A tyrosine set in a short helix is the most distinctive residue of this site on DNA polymerase IV from Halolamina, with a tryptophan and two prolines among its neighbors. The binder is a small helical protein of 86 residues. All structures and binding effects here are computed by a model, and none is measured.

The target, possibly a single domain of the enzyme: MEETGPEVEEEAAEATEHSPPVDEIKGIGPAYSERLAEIGIETVADLRGGDAAEIAERTTAPEGTVQKWIDRADDWD

The starting binder: SPEEREAERRLRAALADAEPLLEDLELDEDDAVEVAALLYRQYRRRYGLEGEAMIRRFARAVALRLGFPEETIERIVERVARRLMQ

Predicted starting complex, target first:
């Protein structure tokens, strides 16, 4: 009943708190993974809550496809 | 004709350049129209593609590469052409 989730830090938490790379999202393959990295989107967390139109423009990708990627990032886990 | 063969070579070069991006993408018809139009605008300048016929040939090749059935390919081609000729 008591789920007082432990706080975060601990042990200087580090790499284990990083979000997975974006290429783990279904539909993002090597070519678009590289394009996303060029605009600063390297992890699932970086993509979460993103603006599909802006990202699509910057990566030359279809906006609807980018929206699907963002939805998958939002539902990750 | 020599002009037709050169135009075809330019088209093939553009399509080869597109291949890695197309291979990555999970596309429905709307996304296929969008990406074909986006890539054509970029490659038109880079590869010297000209004219409405080239738009249609590029769009057809993209849709075919993506595995759409013929009826859908025809819709994609017309939608891309309308979008680029606005």
């Amino acid at each position: 009943m008591e789920e007082t989730g432990p706080e975060v830090e601990e042990e200087a938490a580090e790499a284990t708190e990083h979000s997975p790379p974006v290429d783990e999202i279904k539909g993002i393959g090597p070519a678009y993974s590289e394009r996303l990295a060029e605009i600063g989107i390297e992890t699932v967390a970086d993509l979460r809550g993103g603006d599909a139109a802006e990202i699509a423009e910057r990566t030359t990708a279809p906006e609807g496809t980018v929206q699907k990627w963002i939805d998958r990032a939002d539902d990750w886990d | 004709s020599p002009e037709e063969r050169e135009a075809e070579r330019r088209l093939r070069a553009a399509l080869a350049d597109a291949e890695p991006l197309l291979e990555d993408l999970e596309l429905d018809e709307d996304d296929a129209v969008e990406v074909a139009a986006l890539l054509y605008r970029q490659y038109r300048r880079r590869y010297g593609l000209e004219g409405e016929a080239m738009i249609r040939r590029f769009a057809r090749a993209v849709a075919l590469r993506l595995g759409f059935p013929e009826e859908t390919i025809e819709r994609i081609v017309e939608r891309v052409a309308r979008r680029l000729m606005q």

The binder meets the target through its first two helices and the loop between them. Every replacement is in the binder, and each variant is compared with the baseline, the best design so far.

## Leucine at 34

What does leucine in place of Glu34 do? It is predicted to impair binding. Glu34, in the second helix, rests against the target's Pro62 and hydrogen-bonds to the backbone of Glu63. Leucine cannot make that bond, and the variant finds no reliable placement.

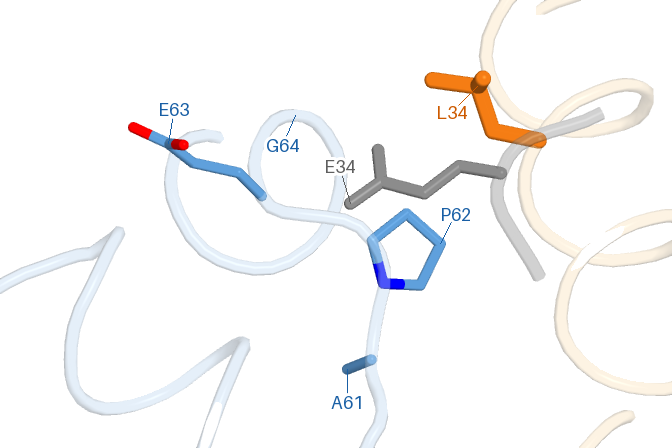
Leucine in place of Glu34 near Pro62 and Glu63, with the old side chain gray, the new one orange and target residues blue. Throughout, dashed lines are the polar contacts of just the one model drawn; the description keeps to bonds found in a majority of the models.

## Valine at 34

And valine in place of Glu34? Predicted binding is much weaker. The docking is again uncertain. Valine is also nonpolar, and its shorter reach and poorer fit in helices may add to the cost.

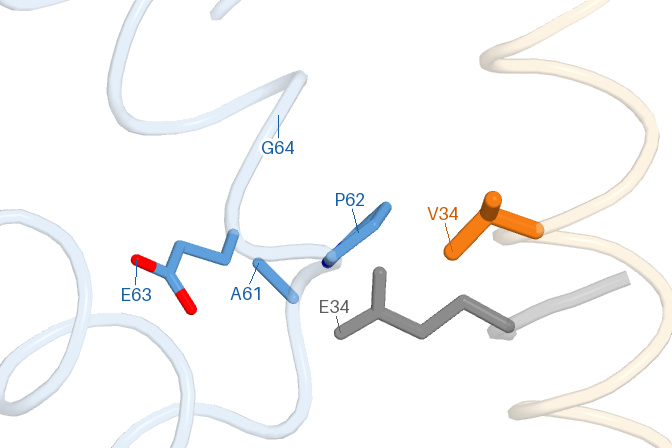
Valine in place of Glu34, beside the target's Pro62 and Glu63.

## Two loop positions

How do isoleucine in place of Leu25 and tyrosine in place of Glu26 fare? The pair is predicted to be strongly deleterious. Leu25 lies against the target's Tyr32 and Trp69, while Glu26 forms a salt bridge with its Arg72. No dependable pose emerges, and either the altered shape or the missing charge could be responsible.

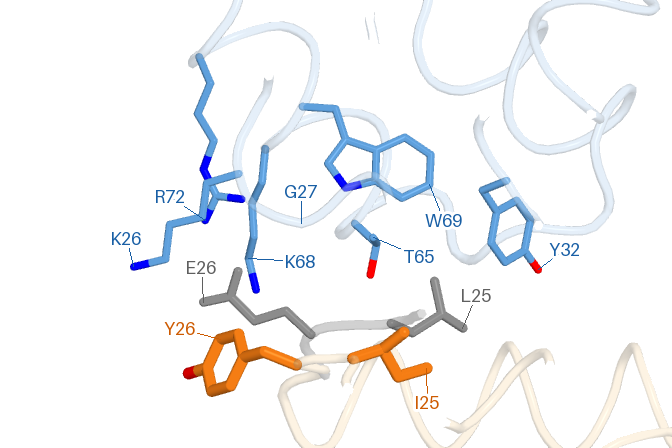
Isoleucine in place of Leu25 and tyrosine in place of Glu26, near the target's Tyr32, Trp69 and Arg72.

## Leucines and methionines

What about leucine in place of Pro20 and Glu34, with methionine in place of Asp24 and Asp31? This variant is predicted to bind far more weakly. Asp24 hydrogen-bonds to the target's backbone at Ala31 and Tyr32, and Asp31 to both backbone and side chain of its Thr65. These acids, like Glu34, sit at the starts of target helices, where exposed NH groups welcome them. Nonpolar substitutes probably leave those groups unpaired.

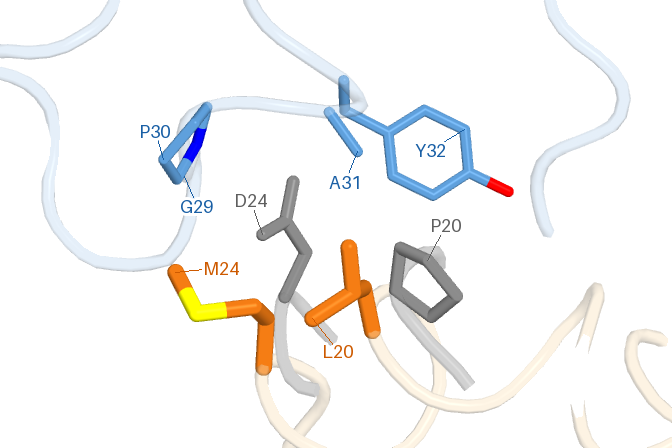
Methionine in place of Asp24 and leucine in place of Pro20, by the target's Gly29 to Tyr32.

## Changing the charges

Do isoleucine in place of Leu25, phenylalanine in place of Asp28, and lysine in place of Glu26 and Glu34 help? They are predicted to impair binding severely. The model cannot settle on a complex. Three acids disappear, and Lys26 of the binder could be repelled by the target's Arg72, Glu26's former partner.

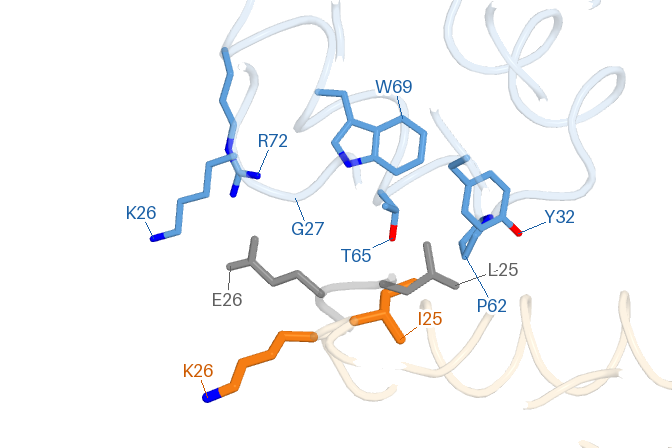
Isoleucine in place of Leu25 and lysine in place of Glu26, near the target's Tyr32, Trp69 and Arg72.

## A proline in the loop

What follows from asparagine in place of Asp24, proline in place of Glu26, phenylalanine in place of Leu27 and methionine in place of Gln42? Predicted binding is far weaker. Leu27 and Gln42 only graze the target, so the uncertain docking may owe more to losing two acids or stiffening the loop.

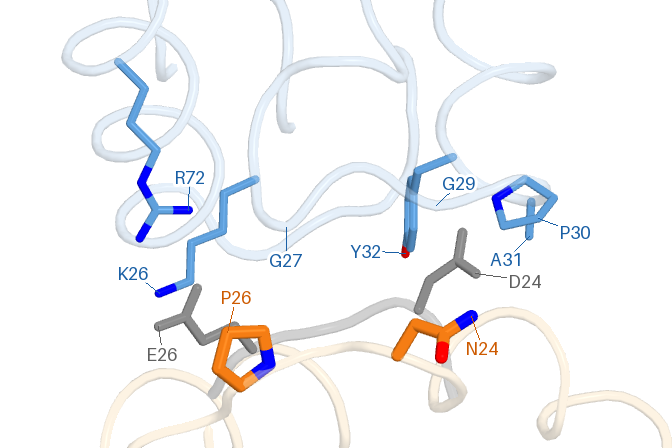
Asparagine in place of Asp24 and proline in place of Glu26, near the target's Ala31, Tyr32 and Arg72.

## Positions 21, 26, 28 and 31

How about tyrosine in place of Leu21, glutamine in place of Glu26, glutamate in place of Asp28 and leucine in place of Asp31? Together they are predicted to be highly deleterious. Leu21, in the first helix, fits against the target's Ala31, Tyr32 and Arg35. A ring might crowd that spot, but the groups bonding to the target's Arg72 and Thr65 change too, and no clear pose remains.

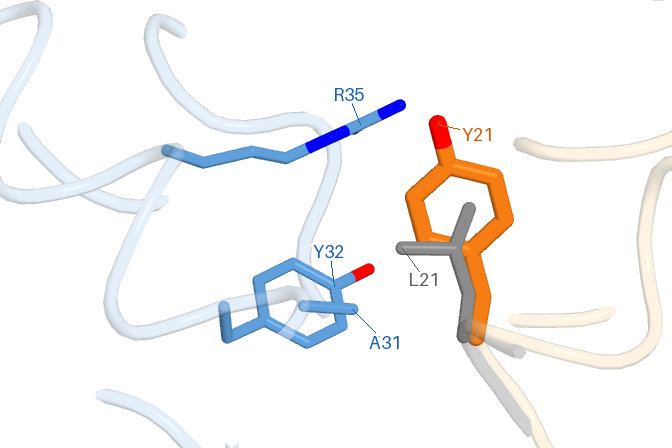
Tyrosine in place of Leu21, facing the target's Ala31, Tyr32 and Arg35.

## Two threonines

Does threonine suit in place of both Asp24 and Gln42? The variant is predicted to bind much more weakly. Its position is unresolved. Threonine is polar, but may be too short to reproduce Asp24's bonds to the target backbone.

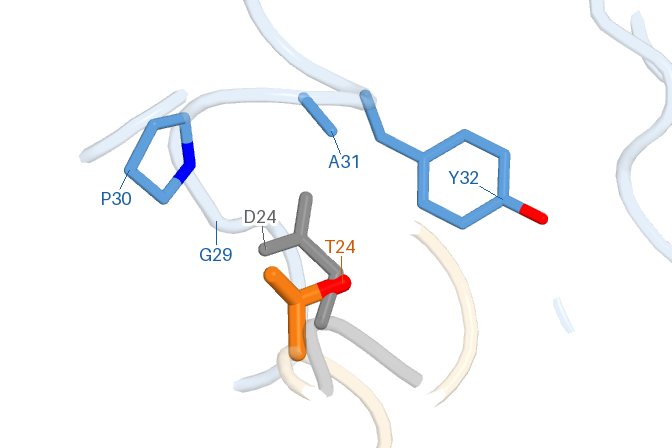
Threonine in place of Asp24, beside the target's Gly29 to Tyr32.

## Glycine at 24

What of glycine in place of Asp24 alone? Predicted binding is weaker. With no side chain to bond and a looser loop, the binder has no well-defined pose, suggesting that the starting design depends on this aspartate.

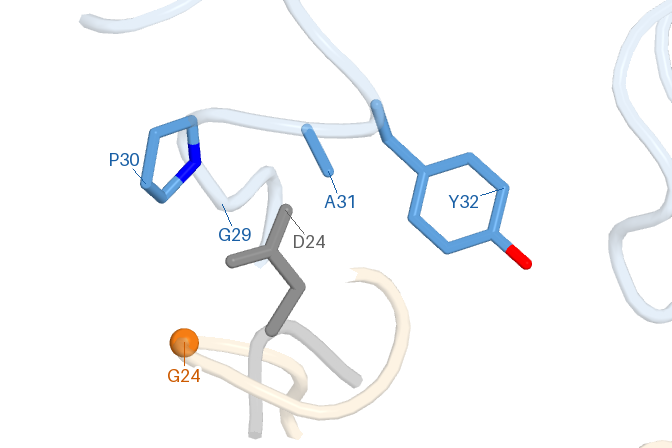
Glycine in place of Asp24, beside the target's Gly29 to Tyr32.

## Histidine at 31

Can histidine serve in place of Asp31? It is predicted to impair binding greatly. Asp31 tucks against the target's Pro62 and Gly64 while bonding to Thr65. A larger, mostly neutral ring probably cannot cap that helix in the same way, and the docking becomes unreliable.

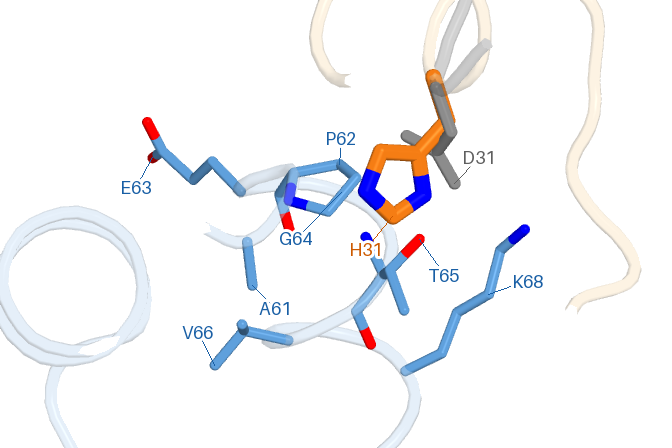
Histidine in place of Asp31, near the target's Pro62, Gly64 and Thr65.

## Tryptophan at 35

What does tryptophan in place of Val35 bring? It is predicted to improve binding, and becomes the baseline. Valine, in the second helix, touches only the target's Pro62. Tryptophan keeps that contact and adds a hydrogen bond to the target's Tyr32, plausibly tying the two sides of the site together. The binder's loop also gains contacts with the target's Lys26, Gly27 and Pro30, although Glu34 loses its backbone bond and Asp24 and Leu38 loosen.

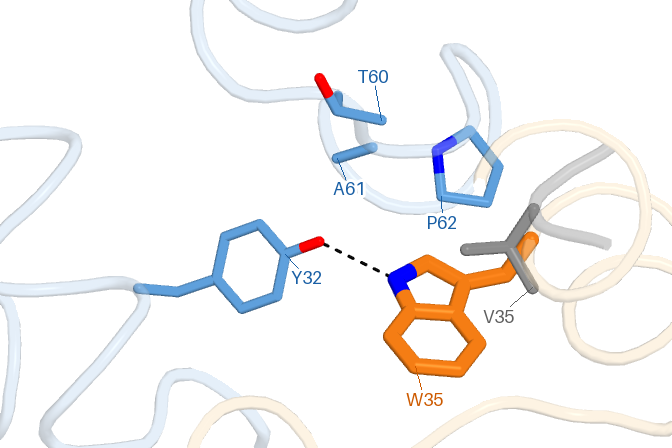
Tryptophan in place of Val35, with the target's Tyr32 and Pro62.

## Positions 24, 25, 34 and 42

What happens with leucine in place of Asp24, phenylalanine in place of Leu25, arginine in place of Glu34 and isoleucine in place of Gln42? Predicted binding is far weaker. Leu25's contact with the target's Tyr32 and Glu34's with its Pro62 are both exposed to bulkier side chains, but without a trustworthy pose the cause stays open.

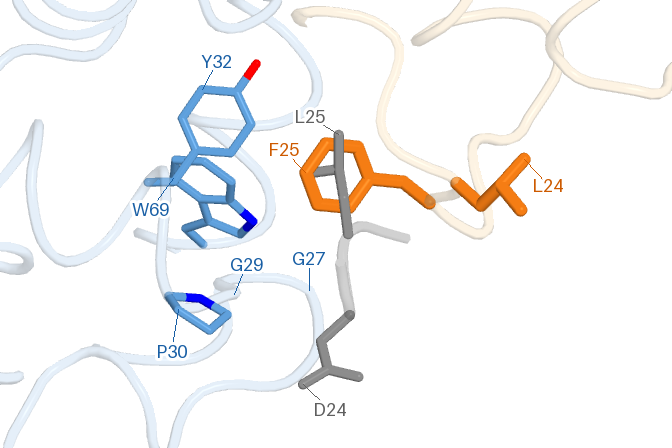
Phenylalanine in place of Leu25 and leucine in place of Asp24, near the target's Pro30, Tyr32 and Trp69.

## The second and third helices

How do glutamine in place of Trp35, lysine in place of Leu38, glutamate in place of Arg45 and tyrosine in place of Phe58 fare? This variant is predicted to bind more tightly, and all four carry forward. Gln35 retains tryptophan's contacts and adds a hydrogen bond to the target's Thr60 backbone. Lys38 bonds to the backbone of the target's Ala61, which leucine only brushed, and Glu34 regains its bond. Positions 45 and 58 make no lasting contact. Hydrogen-bond donors probably suit this loop's exposed carbonyls, though no replacement is isolated.

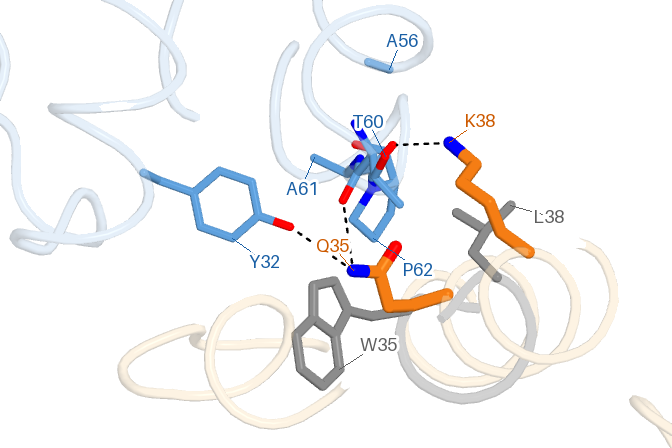
Glutamine in place of Trp35 and lysine in place of Leu38, with the target's Tyr32, Thr60, Ala61 and Pro62.

## Asparagine at 42

Does asparagine in place of Gln42 matter? It is predicted to be deleterious. Both amides hydrogen-bond to the target's Thr60 from the second helix, so the contacts do not explain the difference.

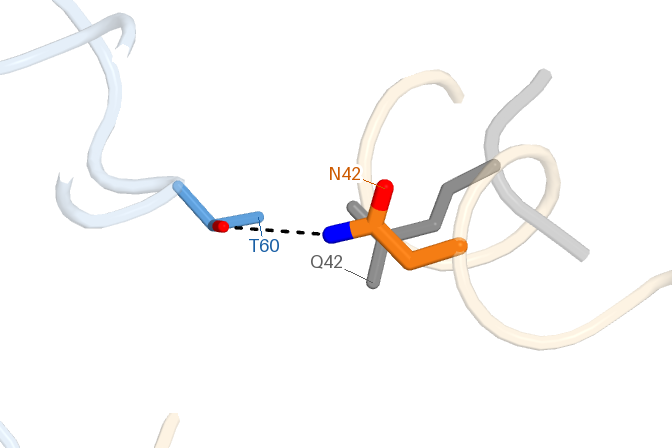
Asparagine in place of Gln42, next to the target's Thr60.

## Alanine and isoleucine

What about alanine in place of Pro20 with isoleucine in place of Leu25? Predicted binding is weaker. Position 20 remains peripheral. Ile25 keeps the target's Tyr32 but trades Trp69 for Thr65, while Leu21 shifts from the target's Thr60 to Ala31. The branched side chain may seat the loop less well.

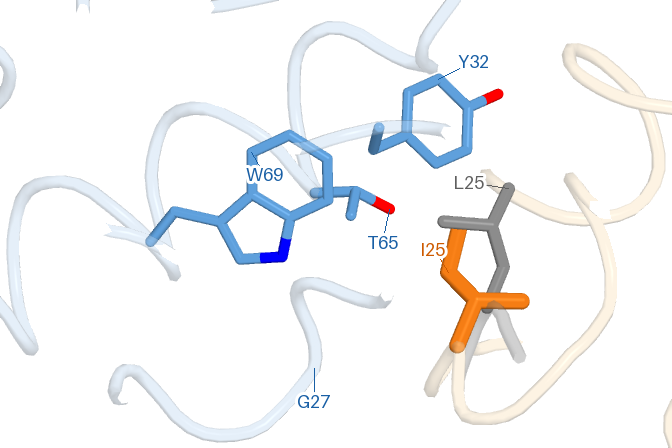
Isoleucine in place of Leu25, among the target's Tyr32, Thr65 and Trp69.

## Phenylalanine and serine

And phenylalanine in place of Leu22 with serine in place of Asp24? Predicted binding is stronger, making this the new baseline. Asp24 by now merely rests on the target's Gly29, so it may have become dispensable. Serine hardly touches the target, and Phe22 has no stable contact. Glu23 gains the target's Pro30 while Leu21 and Leu25 each lose a partner, leaving the gain largely unexplained.

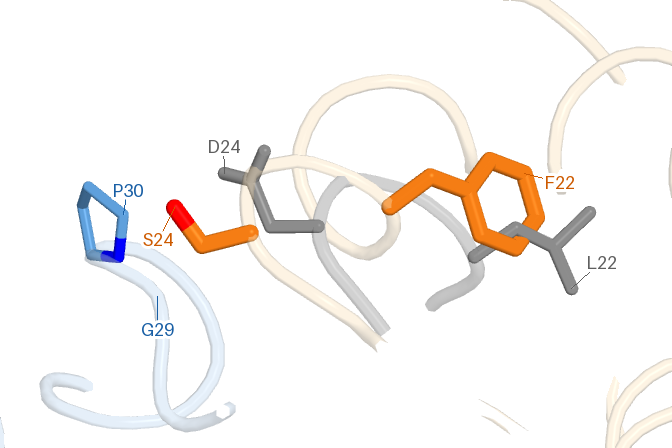
Serine in place of Asp24 and phenylalanine in place of Leu22, near the target's Gly29 and Pro30.

## Three glutamates and a ring

What comes of glutamate in place of Arg12, Ser24 and Ala53, with phenylalanine in place of Gln35? The set is predicted to impair binding sharply. Glu24 makes new backbone bonds to the target's Gly29, Ala31 and Tyr32, but Phe35 keeps only the Pro62 contact, giving up the bonds to Tyr32 and Thr60. That loss may dominate, though Glu23 and Asp31 also lose packing, and positions 12 and 53, away from the interface, could affect the fold.

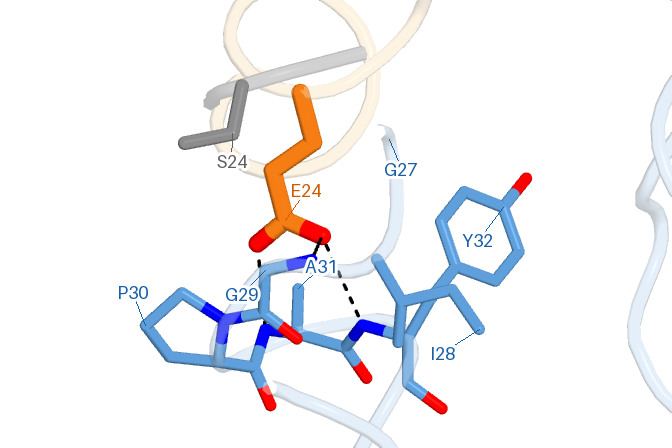
Glutamate in place of Ser24, beside the target's Gly29, Pro30, Ala31 and Tyr32.

## Positions 38 and 42

How does phenylalanine in place of Lys38 fare with asparagine in place of Gln42? The variant is predicted to bind far more weakly. Lys38 here hydrogen-bonds to the target's backbone at Ala56 and Ala61 and leans on Thr60. Phenylalanine has no donor to offer, and no convincing pose is found.

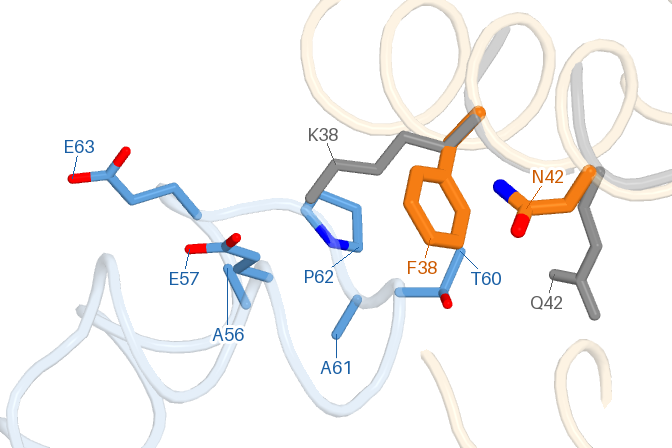
Phenylalanine in place of Lys38 and asparagine in place of Gln42, near the target's Ala56, Thr60 and Ala61.

## Position 42 on its own

What does asparagine in place of Gln42 do alone on this baseline? It is predicted to be neutral, and is not kept. Either amide now only skims the target's Thr60. This points to Phe38 as the previous variant's problem, and shows that a replacement's effect can depend on its background.

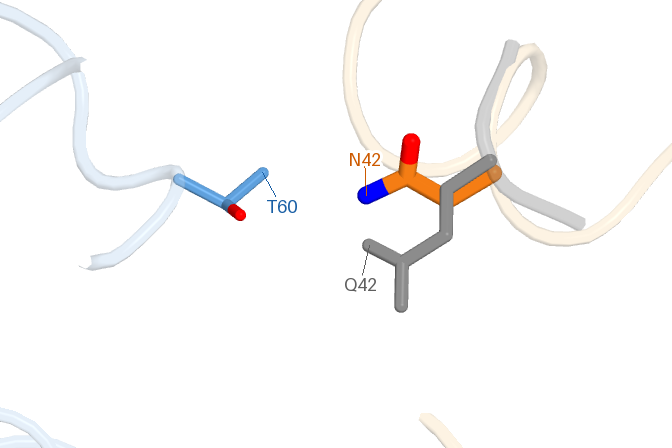
Asparagine in place of Gln42, near the target's Thr60.

## What the target wants

The best design carries Phe22, Ser24, Gln35, Lys38, Glu45 and Tyr58. It is predicted to bind far more tightly than the start, with a confidently modelled interface.

Its sequence: SPEEREAERRLRAALADAEPLFESLELDEDDAVEQAAKLYRQYRERYGLEGEAMIRRYARAVALRLGFPEETIERIVERVARRLMQ

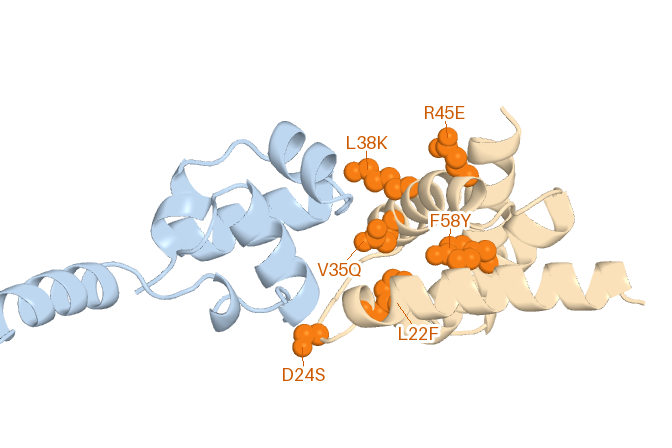
The final complex, with the target pale blue, the binder pale orange and side chains that differ from the start as orange spheres.

The predictions favor acids at binder positions 31 and 34, bonding to the target's Thr65 and Glu63 backbone on either side of a helix's first turn. They favor a hydrogen-bonding side chain at 35 that reaches the target's Tyr32 while covering Pro62, and lysine at 38 for the backbone of its Ala56 and Ala61. In the best design, Leu21 and Leu25 supply nonpolar packing on the target's Tyr32, Leu27 lies on its Pro62 and Thr65, Glu26 pairs with its Lys26, and Asp28 and Asp31 pair with its Lys68.

The predictions discourage stripping out these acids, putting histidine at 31 or phenylalanine at 38, and, less certainly, phenylalanine at 35 or isoleucine at 25. Positions 24 and 42 depend on context, and serine suffices at 24 once Gln35 and Lys38 are present.